Biochemist: The target is a glutathione transferase from Bilateria, with this sequence: VSFSLMFWNHIHFLCLAQPIRLLLEYTGTKYEEKFYSCGDAPNYDKSCWFNEKEKLGMDFPNLPYLEDGDTKVVQSNAILRYIARKHNLCGETEEEQMRVDILENQAMDFRNGFVQLCYGDFDKSKSCYTDKLPGTLKQFSDFLGDRKWFAGDKITFVDFIMYELLDQHRMFDPACLDDYKNLRCFLDRFESLEKIAEYMKSNKFMKTPVNSKMAKWGNKKE

The starting minibinder is: GKLSSEEIEELAKKVLEKAKEKGLLKNYSLQGDSMDELQFEIAEFGMLLLEKFAEEDGDEDLELIYNNPYQAYIFLMYFSFKFDSVYKKAQ

Modelled complex:
């Protein structure tokens, strides 16, 4: 059984689909990706998604979404949890499940705060964000503590969310993790997982539009 | 070559300003109903502009970013951060 992951054609710093790709690869789940993208210049027509969005027969239609046979799942965290349930990656004890639930919501707050930089004048907002970032990272560092994974000894889907967020912030502010050895170790540990390391060496990993040309869903290739 | 994060940030600003000067921002319609849809639309446009200007201008820095996945990701991050204010001025 294979899943179909539907997504816009580009890797985006929000990375709503990237934790999903990492989880699919980690679990060894077969999947294919199908992309929506702009049509040709000069119009950059987006009707492939916006005209079809309401015809999919799902509640709250959005990208990304997952198809598993006749089942369609929207919302990135719901998709992650859907996959994770099939592989026991949602926490086993009450404490682990509580930590998963707390972190899922705290990670969403962290992500939304980062995305907020996209509204208004980034050049004016950047310094305020970077001034607050150490405090935010300290909270996640304290929550992780000396644990192997954020929920405890066993990896769960929220570790995939946290990996992407911390990696994004490392790209944004290369020094931001200097004081948080356990967060740096977490990133290294995640990257050392066999399936993740294999994926990251493959030609599928971080396949940007520059490597695949501007693919146009439903359109001819250039 | 590899560009620093600061160099990529400046290039993202330059690409946005060039797109504004050429009327490309004015003509690009944002249709998304949600933050996620809007951010995907912005990132898609950023890659289209990166490819366009790397090819048209023979710009070595843009070509380098275009051919390096991590640098393209950093480019899209800063492009997305800087997009809103420049786009609004073009409207």
């Amino acid at each position: 059984v294979s899943f179909s992951l539907m997504f816009w054609n580009h890797i985006h710093f929000l990375c709503l689909a990237q934790p999903i790709r990492l989880l699919l690869e980690y679990t060894g789940t077969k999947y294919e990706e199908k992309f929506y993208s702009c049509g040709d210049a000069p119009n950059y027509d987006k009707s492939c998604w916006f005209n079809e969005k309401e015809k999919l027969g799902m509640d709250f239609p959005n990208l990304p979404y997952l198809e598993d046979g006749d089942t369609k799942v929207v919302q990135s965290n719901a998709i992650l949890r859907y996959i994770a349930r099939k592989h026991n990656l949602c926490g086993e004890t009450e404490e682990e499940q509580m930590r998963v639930d707390i972190l899922e919501n705290q990670a969403m707050d962290f992500r939304n705060g980062f995305v907020q930089l996209c509204y208004g004048d980034f050049d004016k907002s950047k310094s305020c964000y970077t001034d607050k970032l150490p405090g935010t990272l300290k909270q996640f560092s304290d929550f992780l503590g000396d644990r192997k994974w954020f929920a405890g000894d066993k990896i769960t889907f929220v570790d995939f969310i946290m990996y992407e967020l911390l990696d994004q912030h490392r790209m944004f502010d290369p020094a931001c993790l200097d004081d948080y050895k356990n967060l740096r170790c977490f990133l290294d540990r995640f990257e050392s997982l066999e399936k993740i390391a294999e994926y990251m060496k493959s030609n599928k990993f971080m396949k940007t539009p520059v490597n695949s040309k501007m693919a146009k869903w439903g359109n001819k290739k250039e | 070559g590899k560009l620093s994060s600061e160099e990529i940030e400046e290039l993202a600003k330059k690409v946005l300003e060039k797109a504004k000067e050429k009327g490309l921002l004015k003509n690009y319609s944002l249709q998304g109903d949600s933050m996620d849809e809007l951010q995907f639309e912005i990132a898609e446009f950023g890659m289209l502009l990166l490819e366009k200007f790397a090819e048209e201008d023979g710009d070595e820095d843009l070509e380098l970013i275009y051919n390096n996945p991590y640098q393209a990701y950093i480019f899209l991050m800063y492009f997305s951060f800087k997009f809103d204010s420049v786009y609004k001025k073009a409207q």

All structures and effects here come from computation, not from experiment.

What does P69S/D84N do to the binder?

Structural biologist: Its predicted effect is strongly negative. Binder P69 rests against target M206 and T208, whereas serine touches F13 and hydrogen-bonds to the backbone of F205 and M206. Binder residue 84 switches its backbone partner from target G120 to Y119, and binder E9 loses its salt bridge to target K126. These shifts suggest a less favorable seating, so the starting design remains the parent sequence.

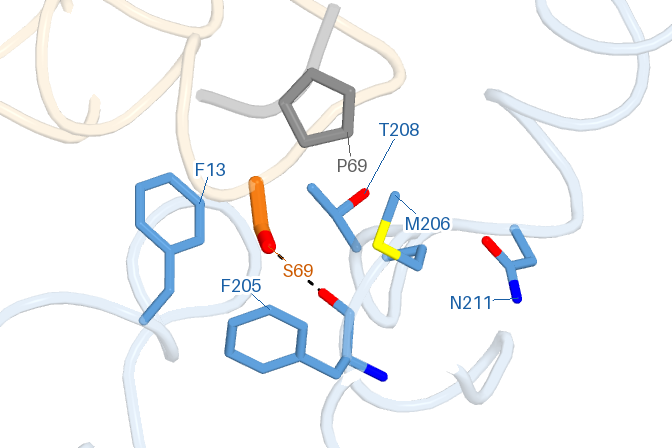
P69S near target F13, F205, M206 and T208, with the old side chain gray, the new one orange and target residues blue. Each close-up shows one of several predicted models, with close polar atoms joined by dashes; the text counts only contacts that most of the models share.

Biochemist: How about Y73R/F81M?

Structural biologist: The predicted effect is negative. In the binder's fourth helix, arginine gains a salt bridge to target E164 but gives up tyrosine's contacts with H12, Q168 and M206. Binder F81 fills a hydrophobic patch of target F13, F114, L117, C118, F122 and F172, and methionine misses F13 and L117. That poorer filling may matter, though the edits aren't separated.

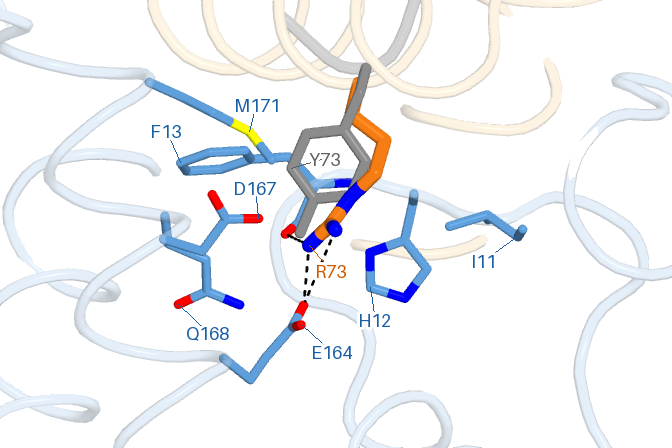
Y73R with target I11, F13, E164 and M171.

Biochemist: And S34N/D36S/L48M/D84N?

Structural biologist: Here the predicted effect is strongly negative. Binder D36, in the second helix, trades its salt bridge with target R111 for a hydrogen bond to N62, while binder N84 holds no steady contact. Losing both acidic anchors plausibly outweighs binder M48's added reach to target H10. Position 34 only grazes the target either way.

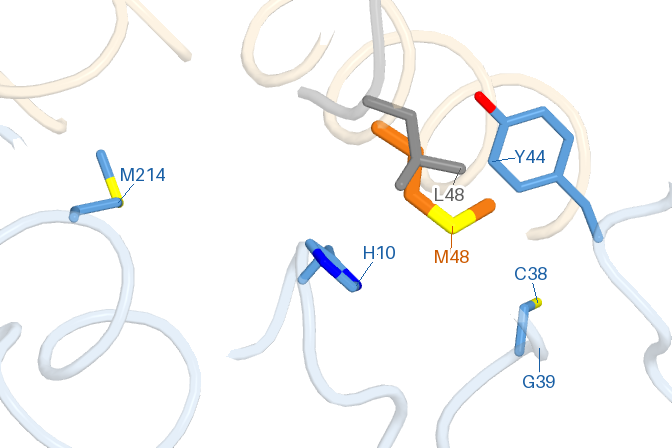
L48M beside target H10, C38 and Y44.

Biochemist: What happens with L24A/M47Y/Y73R/L76Q?

Structural biologist: The predicted effect is positive, and this candidate becomes the parent sequence. Binder L76 only brushes the target, but glutamine hydrogen-bonds to the loop backbone at H10, H12 and F13. Binder R73 bonds to that loop too and forms salt bridges with target E164 and D167. Binder Y47 lies against target H10 and H12, where methionine meets H10 and P209, and position 24 stays off the interface. The polar network probably helps, and Y73R's earlier setback evidently depends on its company.

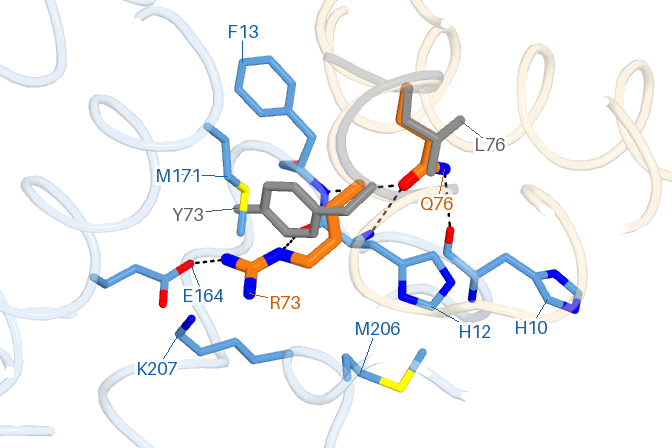
Y73R and L76Q among target H10, H12, F13, E164 and M171.

Biochemist: What about L30V/M35F/L64M/Q76E?

Structural biologist: That set has a negative predicted effect. Binder E76 still bonds to target H12 and the F13 backbone, but loses the backbone bonds to H10 and H12, perhaps because a carboxylate cannot donate hydrogen bonds as an amide does. Binder E41 also loses its salt bridge to target K46. On the binder, F35 keeps methionine's partners, and V30 and M64 make no lasting contact.

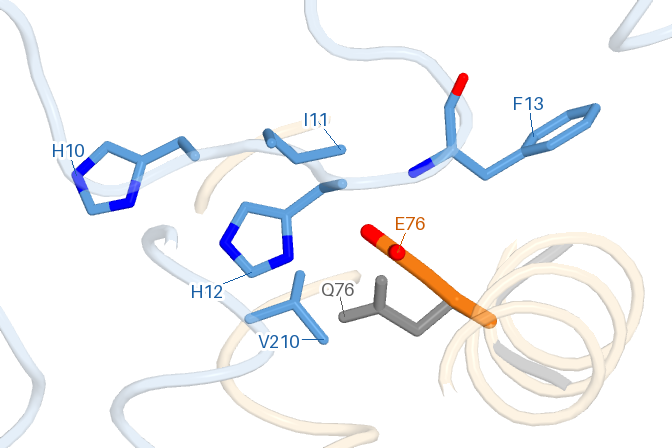
Q76E against target H10, H12 and F13.

Biochemist: How does Q76K/M77A fare?

Structural biologist: The predicted effect is strongly negative, and the model cannot place the binder reliably. In the parent sequence, Q76 bonds to the target loop and M77 nestles against target F13 and F172. Lysine probably cannot reproduce the amide's bonding, and alanine would leave a gap.

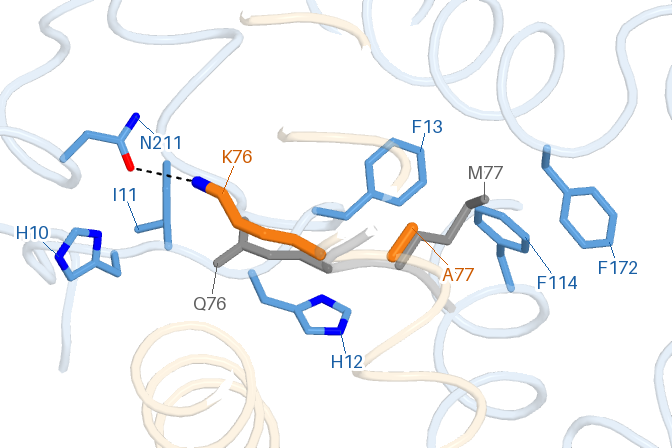
Q76K and M77A near target H10, H12, F13 and F172.

Biochemist: And L30V/M77K?

Structural biologist: Again the predicted effect is strongly negative, with no trustworthy binding arrangement. Binder L30 merely skims target K46, so I suspect position 77, where lysine would put a charge against the target's aromatic rings.

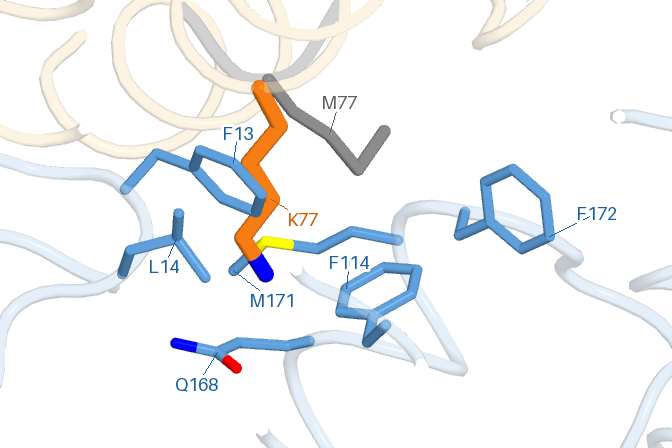
M77K laid onto the parent sequence's pose, near target F13, F114 and F172.

Biochemist: What does Y70R/A72L do?

Structural biologist: Its predicted effect is positive, so both edits join the parent sequence. Binder R70 keeps tyrosine's contact with target M171 and adds a salt bridge to D167, despite the like charge of target R170 nearby. Binder L72 reaches target H12, where alanine has no steady contact. Either the charge pairing or the added packing could account for the gain.

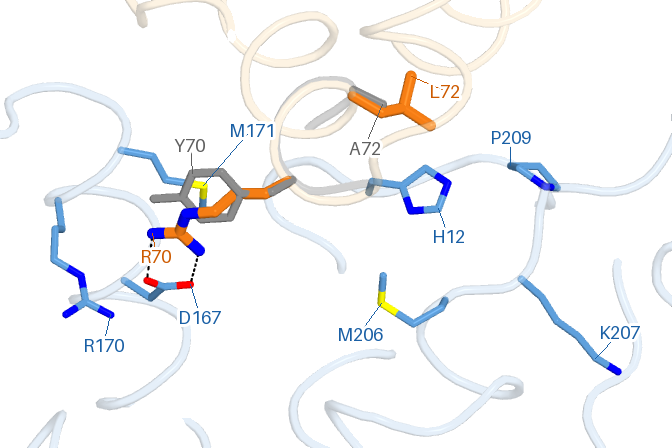
Y70R and A72L with target H12, D167, R170 and M171.

Biochemist: How about G32N/D33W/R70W/Q76T?

Structural biologist: The predicted effect is strongly negative. The binder's tryptophans forfeit the salt bridges from position 33 to target K53 and from 70 to target D167, and scarcely touch anything in return. The shorter binder T76 keeps only the bond to target F13's backbone, and binder N32 has no steady partner. Bulk seems a poor substitute for matched charges here.

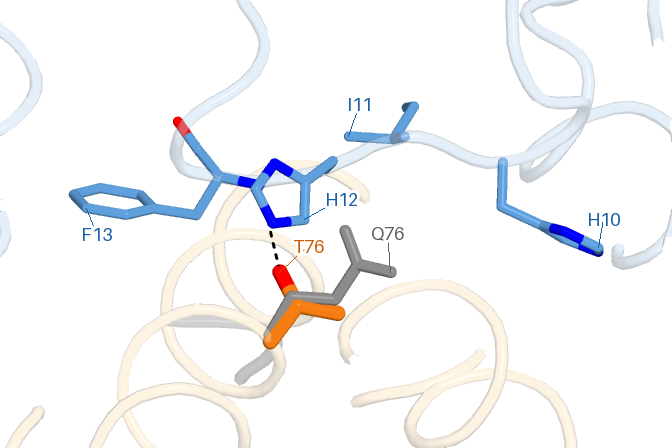
Q76T beside target H10, I11, H12 and F13.

Biochemist: And L30D/E41D/E44D/N67D?

Structural biologist: These give a strongly negative predicted effect. Binder D41 retains the salt bridge to target K46 but loses F50, while binder D44 retains target H10 but loses C38. Binder Y28 also lets go of target Y44 and K46, and the aspartates at 30 and 67 hardly engage. Glutamate's length appears useful along the second helix, beyond its charge.

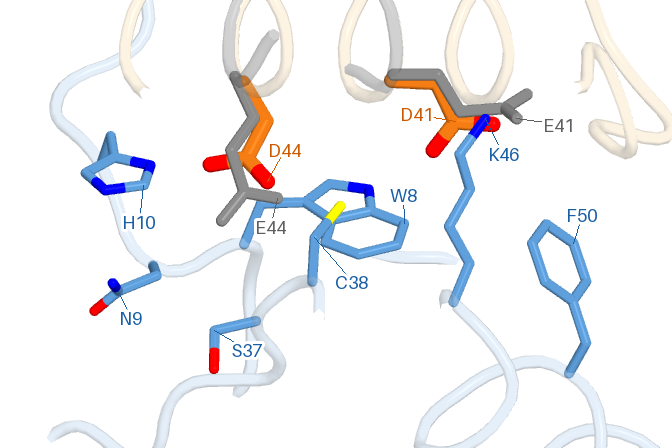
E44D and E41D among target H10, C38, K46 and F50.

Biochemist: What comes of Y47H/S80L?

Structural biologist: The predicted effect is negative. Binder H47 keeps tyrosine's contact with target H10 and adds a hydrogen bond, while binder L80 meets target L14 and C118 instead of serine's partner, F13. Elsewhere, binder L72 leaves target H12 and binder E44 loses its bond to the C38 backbone. The larger residue at 80 may nudge the binder aside.

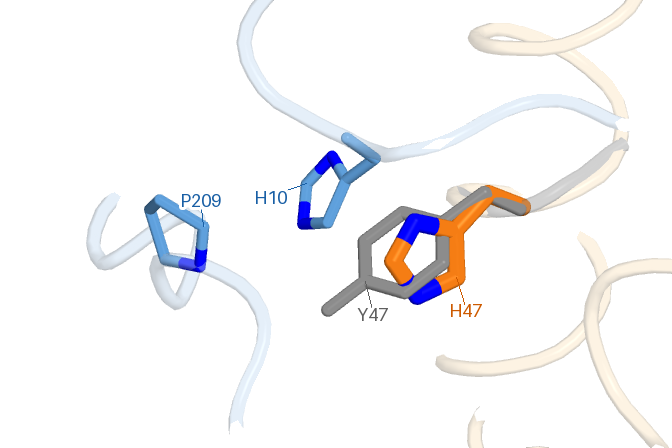
Y47H near target H10 and P209.

Biochemist: What about D36E/E41I/L48V/I74E?

Structural biologist: The predicted effect is strongly negative, and no dependable complex emerges. On the binder, I41 cannot form glutamate's salt bridge to target K46, and E74 puts a charge where isoleucine meets target M171. The other edits lengthen the partner of target R111 and shorten the side chain against C38 and Y44. Any of these could contribute.

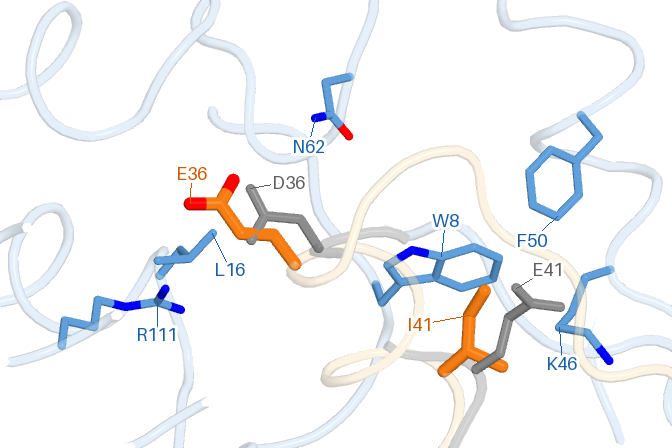
D36E and E41I near target L16, K46, F50 and R111.

Biochemist: And Q76L/D84N?

Structural biologist: This pair's predicted effect is negative. Binder L76 touches target L14, but its side chain cannot hydrogen-bond to the loop, and binder L72 and R73 no longer pack against target H12. Binder N84 bonds to the backbone of target Y119 in place of G120. This fits a role for glutamine at 76, although every candidate carrying D84N also falls behind.

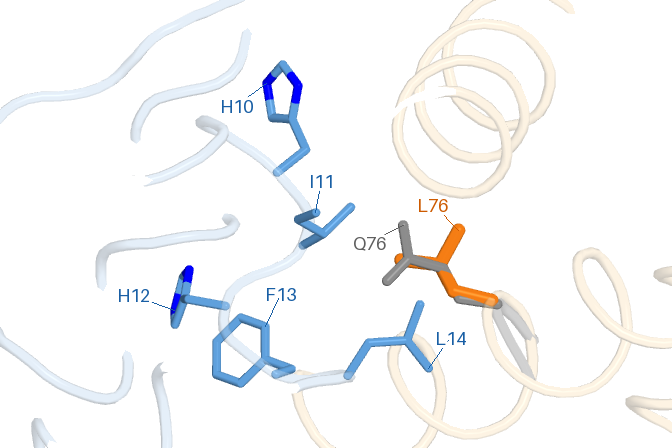
Q76L with target H10, H12, F13 and L14.

Biochemist: How does S29Y/R70E/S80I/S85A turn out?

Structural biologist: It has a negative predicted effect. Reversing the charge at binder position 70 removes the contacts with target D167 and M171. Binder I80, like leucine before it, swaps target F13 for L14 and C118, so extra hydrophobic bulk there shows no evident benefit. Binder Y29 preserves the backbone bond to target K46, and position 85 remains marginal.

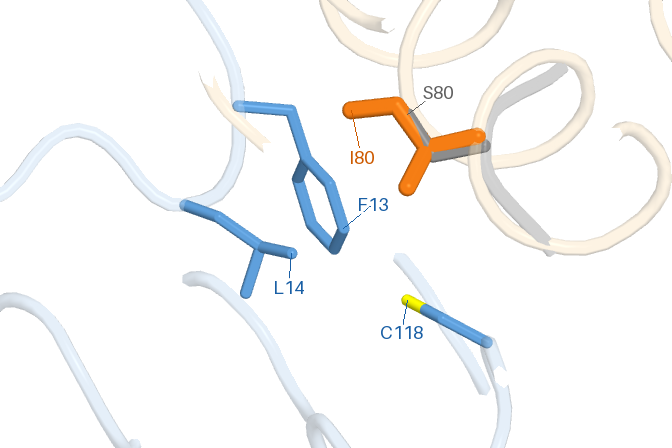
S80I beside target F13, L14 and C118.

Biochemist: What about E9P/Q31A/L48F/Q76A?

Structural biologist: The predicted effect is strongly negative. Binder A76 loses the loop hydrogen bonds, and P9 loses the salt bridge to target K126 and may disturb the first helix. Binder A31 keeps target F50 but not K46, and binder F48 keeps target Y44 but not C38. The damage is probably shared.

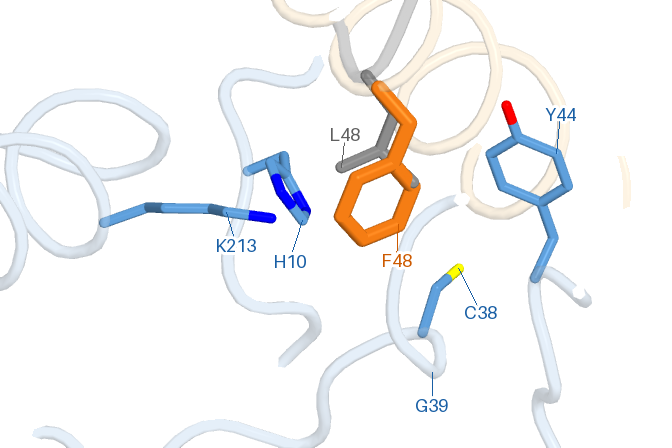
L48F near target H10, C38 and Y44.

Biochemist: And D36Q/F40K/E44Q/D84F?

Structural biologist: For these the predicted effect is strongly negative, with the binder's placement uncertain. Binder F40 normally sits against target F7, W8 and L63, an unlikely home for lysine. The other edits remove binder carboxylates that engage target R111, H10 and the backbone of C38 and G120, so no single cause stands out.

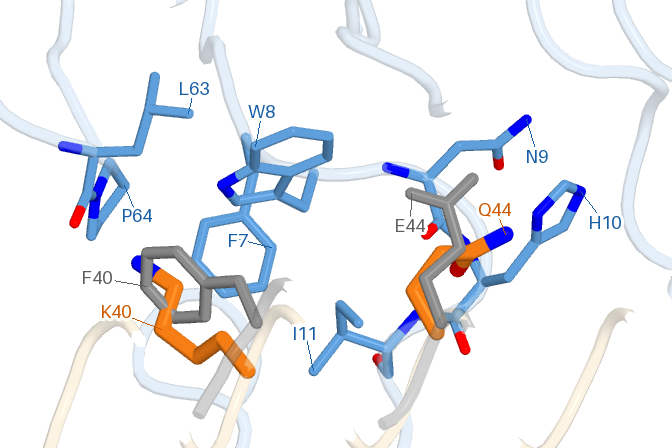
E44Q and F40K laid onto the parent sequence's pose, near target F7, W8, H10 and L63.

Biochemist: What does E37A/M77H do?

Structural biologist: Its predicted effect is strongly negative, and the model finds no convincing pose. Binder A37 cannot supply glutamate's hydrogen bond to target W49 or its salt bridge to K53. At binder position 77, histidine is more polar and less pliable than methionine, which may suit target F13 and F172 poorly.

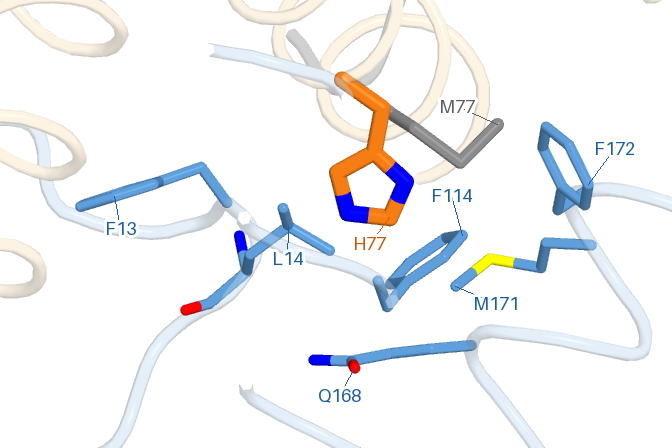
M77H near target F13, F114, M171 and F172.

Biochemist: Which design comes out best overall?

Structural biologist: The one carrying L24A/M47Y/Y70R/A72L/Y73R/L76Q, whose modelled interface is confident and whose predicted effect relative to the start is strongly positive: GKLSSEEIEELAKKVLEKAKEKGALKNYSLQGDSMDELQFEIAEFGYLLLEKFAEEDGDEDLELIYNNPRQLRIFQMYFSFKFDSVYKKAQ

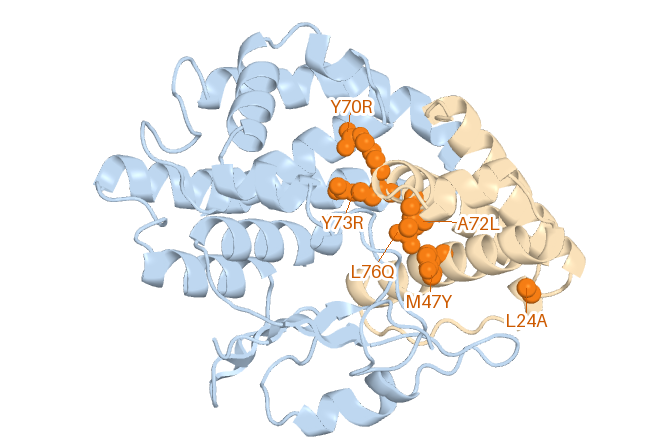
The whole final complex, with the target pale blue, the binder pale orange and side chains that differ from the start as orange spheres.

Biochemist: What does this target want from a binder?

Structural biologist: The predictions favor hydrophobic anchors surrounded by well-matched polar groups, though edits always come in sets, so individual roles are inferred. The binder's fourth helix offers M77 and F81 to the aromatic patch around target F13 and F172. Q76 supplies an amide for the backbone of the target's H10 to F13 loop, L72 covers target H12, and R70 and R73 face the acidic patch at target E164 and D167. A small S80 and an acidic D84 complete that side.

On the binder's second helix, the predictions favor aromatic F40 against target F7 and W8, leucine at 48, and full-length glutamates at 41 and 44, facing target K46 and H10. Binder D33 and E37 pair with target K53, and binder D36 with target R111. The predictions argue against charges in the hydrophobic patches, shrinking or replacing M77, losing the amide at 76, adding bulk at 80, and neutralizing or shortening the acidic anchors.